# Reading a Bacteriophage Protein's Surface Through an Antibody

The surface this binder covers is mostly loops, joined by strand residues and the edge of a helix. Its side chains are largely small (alanine, glycine, serine, threonine), so much of the backbone lies open to hydrogen bonds. Several acidic residues add negative charge. The target is a bacteriophage protein, and the binder is an antibody Fv with a heavy chain (HC) and a light chain (LC).

Every structure and every verdict here is computed, not measured in a laboratory.

Target sequence: MATTKNRNTPTRIGFRRSAPVAADAVCHAGAIAVLNATGYAAPATTATGLTALGVFHHYQDNTGGADGDQVVEIERGFFHFANSAGADEITRAAIGSVCYLVDDETVAATDGTASRSPAGIVDDVDEHGVWVCIDPTNGVAASA

Starting binder, HC then LC: VH: QVQLVQSGAEVKKPGSSVKVSCKASGGTSDDLVISWVRQAPGQGLEWMGGIVLSYGTANYAQKFQGRVTITADESSAYMELSSLRSEDTAVYYCATHPIEKAGGLFGYWGQGTLVTVSS VL: DIQMTQSPSTLSASVGDRVTITCRASQNINTFVAWYQQKPGKAPNLLIYKADTLETGVPSRFSGSGSGTEFTLTISSLQPDDLATYYCQQYLKSATFGQGTKVEVK

Residues are numbered sequentially along each chain, not by an antibody scheme. In the starting model, HC Val33 packs on target Ser115, and HC Asn59 packs on target Ala114 and hydrogen-bonds to its backbone. HC Phe106 and Trp47 pack on target Thr113. On the other chain, LC Tyr91 and Tyr49 pack on target Ala87, LC Phe32 packs on target Ala109 and Thr110, and LC Lys50 forms a salt bridge with target Glu89. The starting binder is the first running best.

## 1. HC Glu100 to Arg

Q: Would you kindly say whether HC Glu100 to Arg, in the third heavy-chain loop, is a gain or a loss for binding?

A: Seemingly a gain, by prediction, and the mutation is carried forward. Glu100 has no steady contact with the target. Arg100 packs on target Val102 and Asp103 and forms a salt bridge with Asp103, while HC Tyr55 loses its hydrogen bond to target Thr45. The likely reason is charge: arginine is attracted to an aspartate that would repel glutamate.

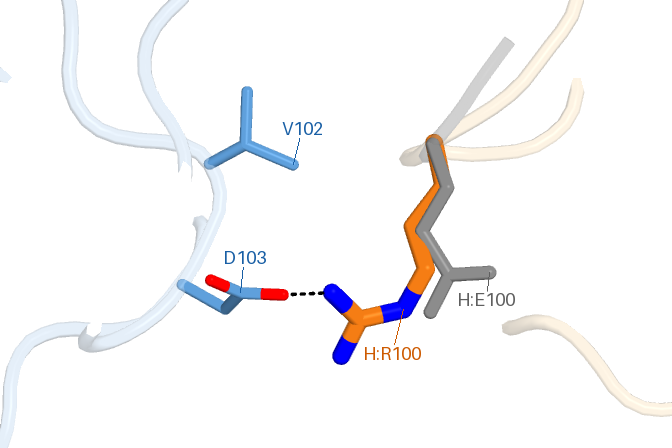
HC Glu100 to Arg, with the old side chain in gray, the new one in orange, and target Val102 and Asp103 in blue. Each close-up shows one of several predicted models, with close polar atoms joined by dashes; a bond that most other predictions lack is treated as absent in the text.

## 2. HC His97 to Tyr

Q: How does HC His97 to Tyr, in the same loop, alter the interaction between binder and target?

A: The predicted interaction is diminished, so the running best keeps His97. That histidine packs on target Gly112 and hydrogen-bonds to target Thr113; Tyr97 has no steady contact with the target. Tyrosine can also hydrogen-bond, so its larger size may be what fits poorly here.

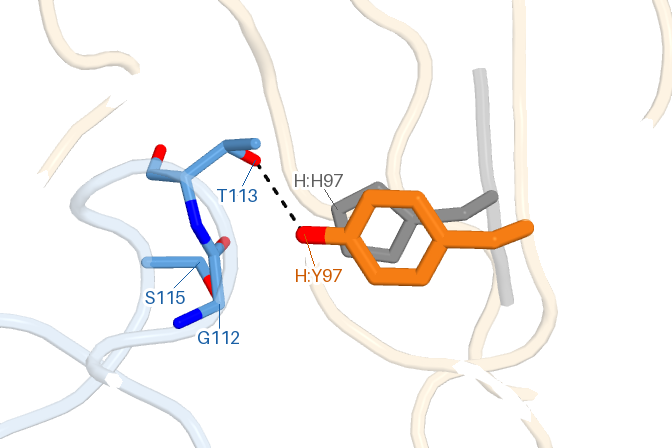
HC His97 to Tyr, near target Gly112, Thr113 and Ser115.

## 3. HC Asn59 to Leu with HC Phe106 to Asp

Q: How does binding shift, if at all, when HC Asn59 to Leu and HC Phe106 to Asp are made together?

A: It shifts sharply downward in the prediction, and neither mutation is kept. In the running best, Asn59 packs on target Ala114 and hydrogen-bonds to its backbone, and Phe106 packs on target Thr113. The new model is too uncertain for its contacts to be read. Plausibly, leucine cannot replace asparagine's hydrogen bond and charged aspartate is a poor stand-in for an aromatic ring, but the pair does not show which change costs more.

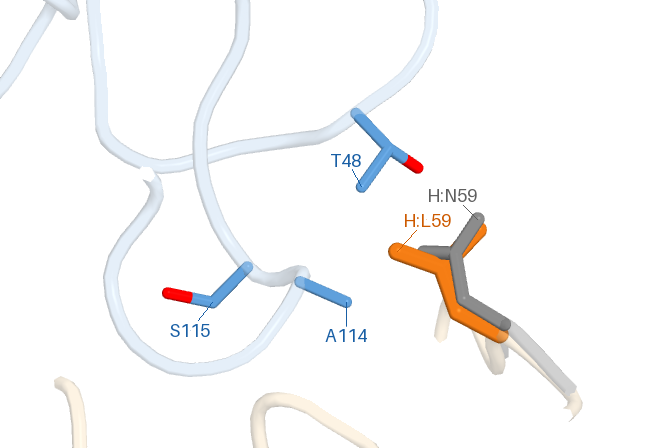
HC Asn59 to Leu, near target Thr48, Ala114 and Ser115.

## 4. LC Tyr49 to Lys

Q: Gain, loss or neutral: which label fits LC Tyr49 to Lys, at a framework position beside the second light-chain loop?

A: Loss, and a large one as predicted; Tyr49 stays. The tyrosine packs on target Ala87, whereas Lys49 makes no steady contact. A charged side chain probably sits badly beside this small, nonpolar alanine.

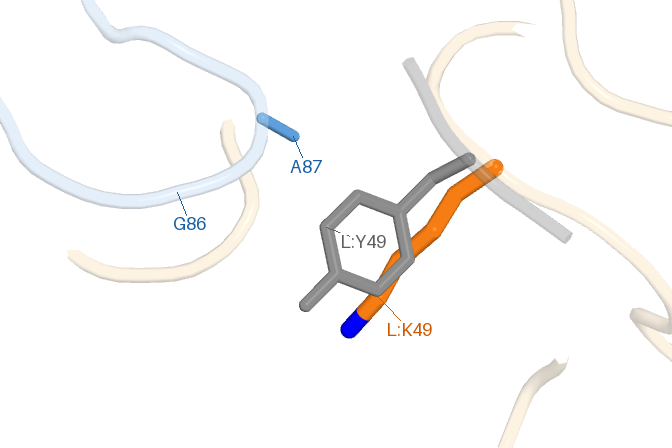
LC Tyr49 to Lys, near target Gly86 and Ala87.

## 5. HC Lys101 to Glu with LC Lys93 to Arg

Q: Is the design joining HC Lys101 to Glu and LC Lys93 to Arg a gain or a loss, in your view?

A: Seemingly a gain, again by prediction, and both mutations are carried forward. HC Lys101 has no steady contact, while Glu101 packs on target Ala85 and its backbone pairs with that of target Ala87. LC Lys93 only brushes target Tyr100 and Asp111; Arg93 packs on Asp111. Both light-chain residues are positive, so arginine's larger head group may help there. The two mutations arrive together, so the credit cannot be divided.

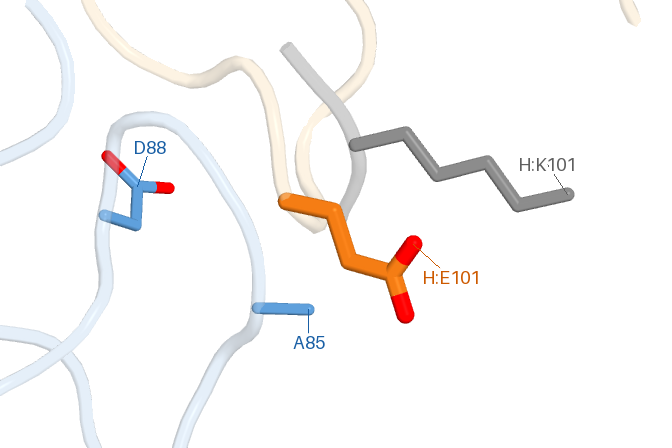
HC Lys101 to Glu, near target Ala85 and Asp88.

## 6. HC Val33 to Phe

Q: What does HC Val33 to Phe, in the first heavy-chain loop, do to the interaction?

A: It is strongly diminished in the prediction, and Val33 remains. Valine packs on target Ser115; Phe33 packs on both Ser115 and Thr113, and HC Trp47 gains packing on Thr113. Yet HC Glu101 loses its packing on target Ala85 and its backbone bond with target Ala87. Perhaps the larger ring is accommodated only at the expense of contacts elsewhere.

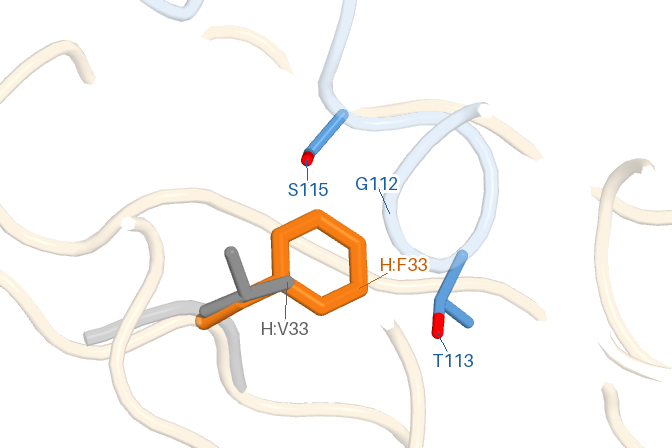
HC Val33 to Phe, near target Gly112, Thr113 and Ser115.

## 7. LC Phe32 to Tyr

Q: Does binding shift with LC Phe32 to Tyr, in the first light-chain loop?

A: It doesn't, as far as the prediction can tell, and the running best is unchanged. Both side chains pack on target Ala109 and Thr110. Tyr32 adds a hydrogen bond to the backbone of target Glu89, while HC Trp47 loses its packing on target Ala114. The added polar contact may simply be offset by that loss.

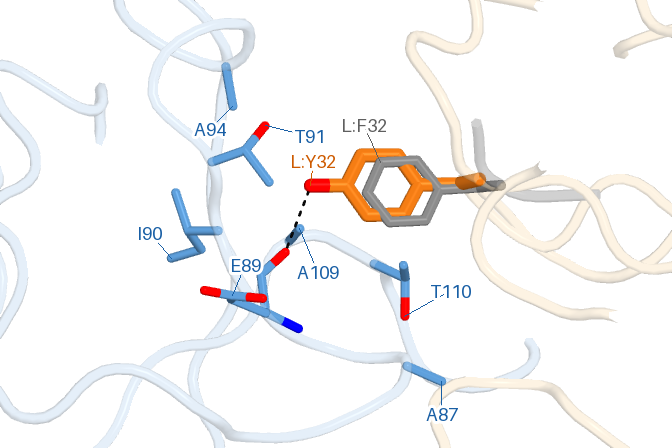
LC Phe32 to Tyr, near target Ala87, Glu89, Ile90, Thr91, Ala94, Ala109 and Thr110.

## 8. HC Val33 to Phe with LC Arg93 to Lys

Q: What label suits HC Val33 to Phe when LC Arg93 to Lys accompanies it?

A: Loss, by prediction, and neither mutation is carried forward. Phe33 again packs on target Thr113 and Ser115, and HC Glu101 again loses its contacts with target Ala85 and Ala87. HC Trp47 gains packing on Thr113, and the backbone of HC Gly104 gains a hydrogen bond to it. LC Arg93 packs on target Asp111, but Lys93 only grazes it. Phe33 is unfavorable on its own, so this design says little about lysine.

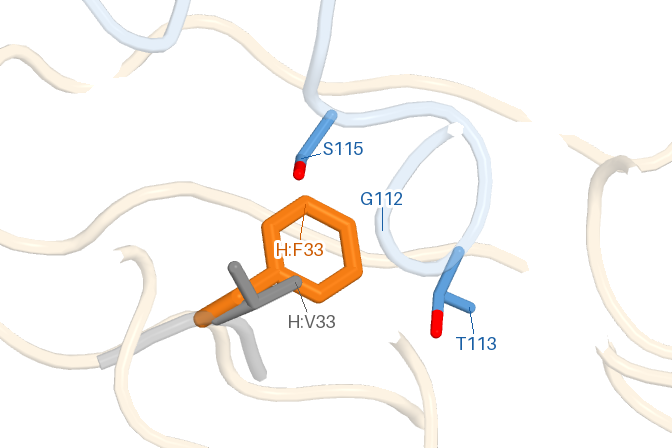
HC Val33 to Phe in the paired design, near target Gly112, Thr113 and Ser115.

## 9. HC Gly103 to Val

Q: Would you call HC Gly103 to Val a gain or a loss?

A: Seemingly a loss in the model, so Gly103 stays. The glycine's backbone hydrogen-bonds to target Asp88. Val103 packs on target Ala87 instead, and HC Asn59 gains a hydrogen bond to target Thr48. Against that, HC Glu101 loses its contacts with target Ala85 and Ala87, and HC Leu105 its packing on Ala87. Adding a side chain where glycine has none probably disturbs the loop.

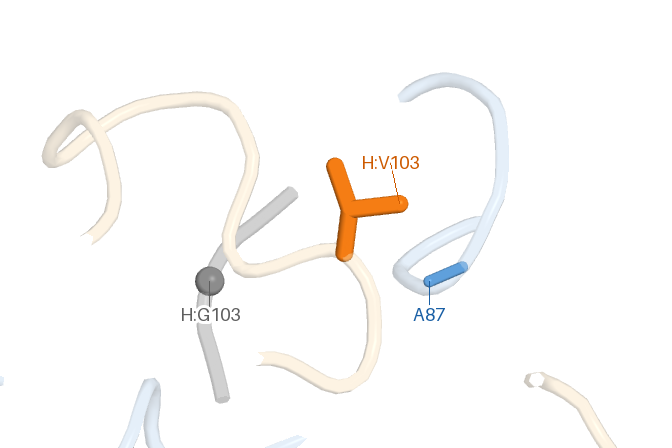
HC Gly103 to Val, near target Ala87, with the old binder laid onto the new pose.

## 10. HC Val33 to Asp with HC Glu101 to Lys

Q: How do HC Val33 to Asp and HC Glu101 to Lys, made together, alter the interaction?

A: They diminish it greatly, by prediction, and the running best stands. Val33's packing on target Ser115 becomes a light touch on Gly112, Thr113 and Ser115. Glu101's firm contacts with target Ala85 and Ala87 also fade to light ones. HC His97 loses its packing on Gly112, and HC Arg100 its packing on target Val102 and Asp103. New contacts from HC Trp47 and the backbone of HC Gly104 to Thr113 do not compensate. Charge may suit position 33 poorly, but the two effects cannot be separated.

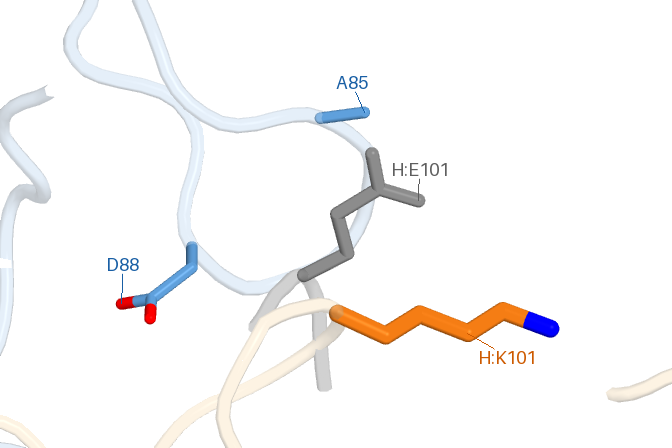
HC Glu101 to Lys, near target Ala85 and Asp88.

## 11. HC Ala102 to Ser

Q: Does HC Ala102 to Ser move binding in either direction?

A: No shift is predicted, and Ala102 is retained. Alanine and serine alike make only slight contact with target Ala87 and Asp88. Both are small, so little probably changes.

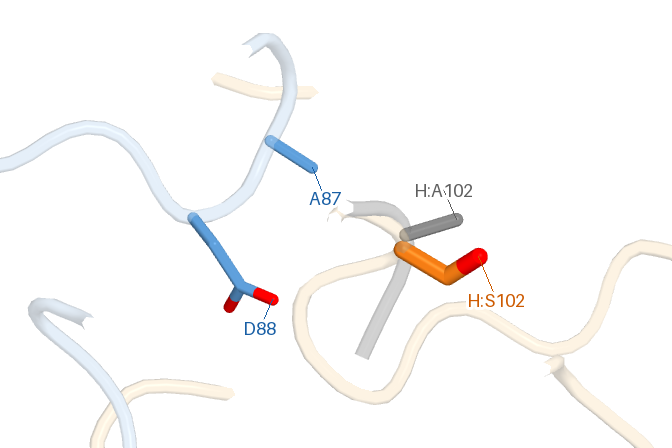
HC Ala102 to Ser, near target Ala87 and Asp88.

## 12. HC Glu101 to Asn with LC Asn30 to Leu and LC Ser94 to Gly

Q: Gain, loss or neutral: how should HC Glu101 to Asn, LC Asn30 to Leu and LC Ser94 to Gly be labelled as a set?

A: Gain, as predicted, and all three are carried forward. HC Asn101 keeps Glu101's packing on target Ala85 and backbone pairing with target Ala87, and its side chain adds a hydrogen bond to the backbone of Ala85. LC Asn30 barely meets the target, whereas Leu30 packs on target Ala93 and Ala94, a plausible match of nonpolar surfaces. LC Gly94 preserves Ser94's backbone hydrogen bond to target Asp111. HC Trp47 loses packing on target Ala114. No single mutation can claim the gain.

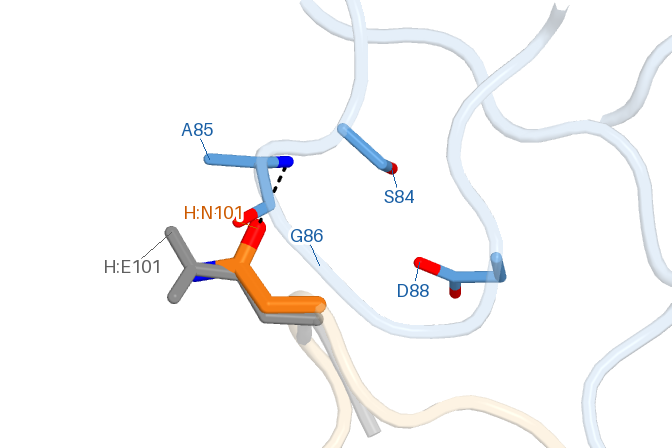
HC Glu101 to Asn, near target Ser84, Ala85, Gly86 and Asp88.

## 13. HC Ser35 to Ala with LC Gly94 to Tyr

Q: Is the pair HC Ser35 to Ala and LC Gly94 to Tyr a gain or a loss?

A: Seemingly neither; the prediction is a wash, and the running best stays put. HC Ser35 touches target Thr113 lightly, and Ala35 lacks even that. LC Tyr94 keeps the backbone hydrogen bond to target Asp111 and adds packing on target Ala114. The contacts do not explain why this extra packing brings no benefit.

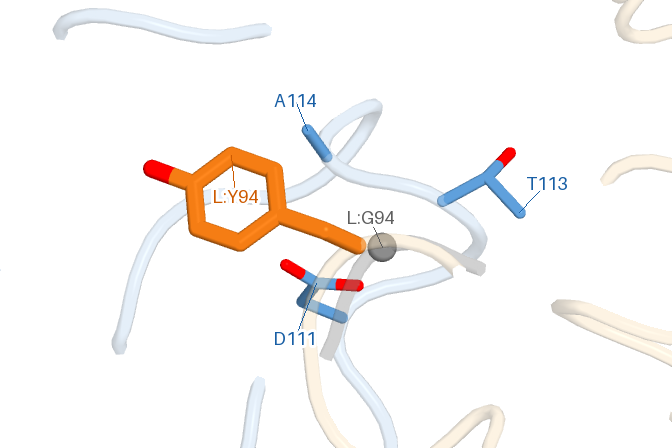
LC Gly94 to Tyr, near target Asp111, Thr113 and Ala114.

## 14. LC Phe32 to Leu with LC Tyr49 to Ser

Q: How do LC Phe32 to Leu and LC Tyr49 to Ser together affect the interaction?

A: They leave it unaltered in the prediction, and neither is adopted. Phe32 packs on target Asp88, Ala109 and Thr110; Leu32 keeps only Thr110. Ser49 loses Tyr49's packing on target Ala87, and HC Ile99 its packing on target Thr46. Meanwhile HC Trp47 gains packing on target Ala114, and LC Arg93 on target Tyr100. These gains may offset the losses.

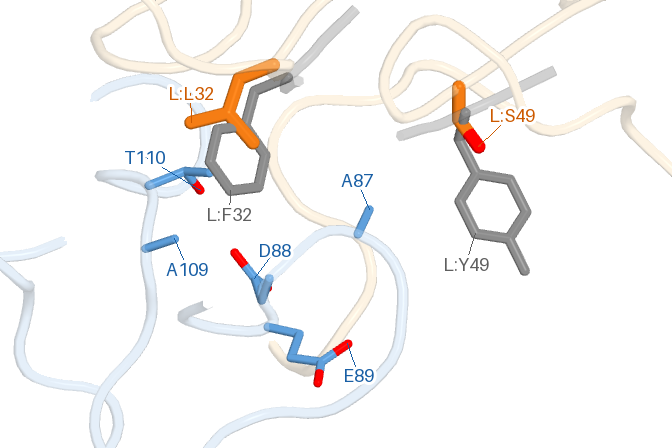
LC Phe32 to Leu and LC Tyr49 to Ser, near target Ala87, Asp88, Glu89, Ala109 and Thr110.

## 15. HC Arg100 to Leu

Q: Which way does binding shift with HC Arg100 to Leu?

A: Downward, by prediction, so Arg100 remains. Arginine packs on target Val102 and Asp103 and holds a salt bridge with Asp103. Leu100 merely skims target Asp88 and Val102, and LC Leu30 loses its packing on target Ala93. Leucine has no charge to offer the aspartate, which likely accounts for much of the loss.

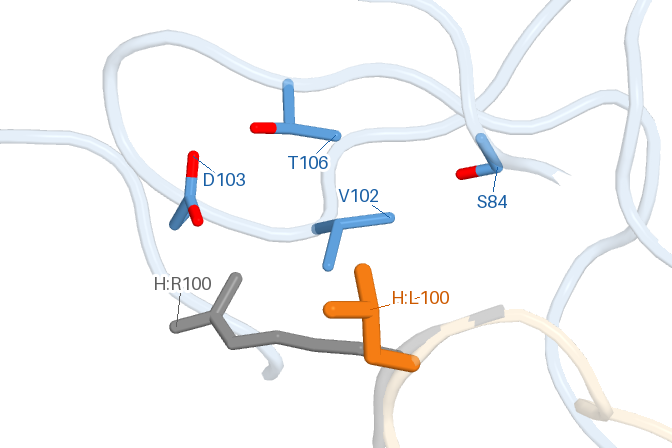
HC Arg100 to Leu, near target Ser84, Val102, Asp103 and Thr106.

## 16. LC Tyr49 to Phe

Q: What label does LC Tyr49 to Phe deserve?

A: Neutral, as predicted, and Tyr49 is kept. Both rings pack on target Ala87. They differ only by a hydroxyl group, which seems to matter little here.

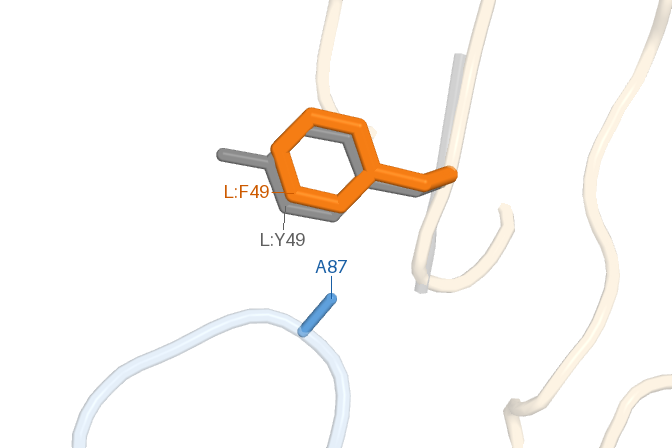
LC Tyr49 to Phe, near target Ala87.

## The overall best

The twelfth design is the overall best, predicted to be far better than the starting binder. It carries HC Glu100 to Arg, HC Lys101 to Asn, LC Asn30 to Leu, LC Lys93 to Arg and LC Ser94 to Gly.

Final binder, HC then LC: VH: QVQLVQSGAEVKKPGSSVKVSCKASGGTSDDLVISWVRQAPGQGLEWMGGIVLSYGTANYAQKFQGRVTITADESSAYMELSSLRSEDTAVYYCATHPIRNAGGLFGYWGQGTLVTVSS VL: DIQMTQSPSTLSASVGDRVTITCRASQNILTFVAWYQQKPGKAPNLLIYKADTLETGVPSRFSGSGSGTEFTLTISSLQPDDLATYYCQQYLRGATFGQGTKVEVK

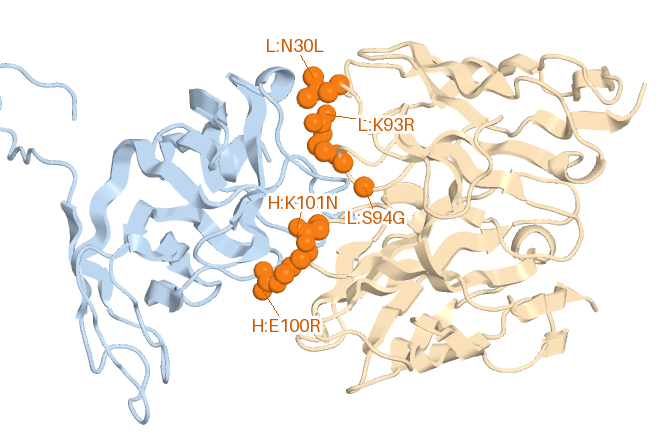
The whole final complex, with the target in pale blue, the binder in pale orange, and side chains that differ from the start as orange spheres.

## What this target wants from a binder

The predictions favor a positive residue at HC 100, facing target Asp103: arginine is preferred to both glutamate and leucine. At HC 33 they favor compact, nonpolar valine. Phenylalanine fares badly there, and aspartate does too, though only in a paired design.

In the third heavy-chain loop, they favor histidine over tyrosine at HC 97 and glycine over valine at HC 103. At HC 101, glutamate and then asparagine appear in improved designs, always with other mutations, so their own worth remains uncertain. HC Asn59 and Phe106 look worth keeping, although they are tested only together.

On the light chain, LC 49 tolerates phenylalanine, and serine when paired with a change at LC 32, but lysine is best avoided. LC 32 accepts tyrosine, and leucine in that same pair. Leucine at LC 30, beside target Ala93 and Ala94, and arginine at LC 93, beside target Asp111, are promising but not isolated. At LC 94, the backbone hydrogen bond to Asp111 persists with serine, glycine or tyrosine, so the side chain appears less critical.

Overall, the predictions favor positive charge opposite target Asp103, compact side chains where the surface is close, and preserved hydrogen bonds to the exposed backbone. They also caution that a new contact is no guarantee of a gain when it costs others elsewhere.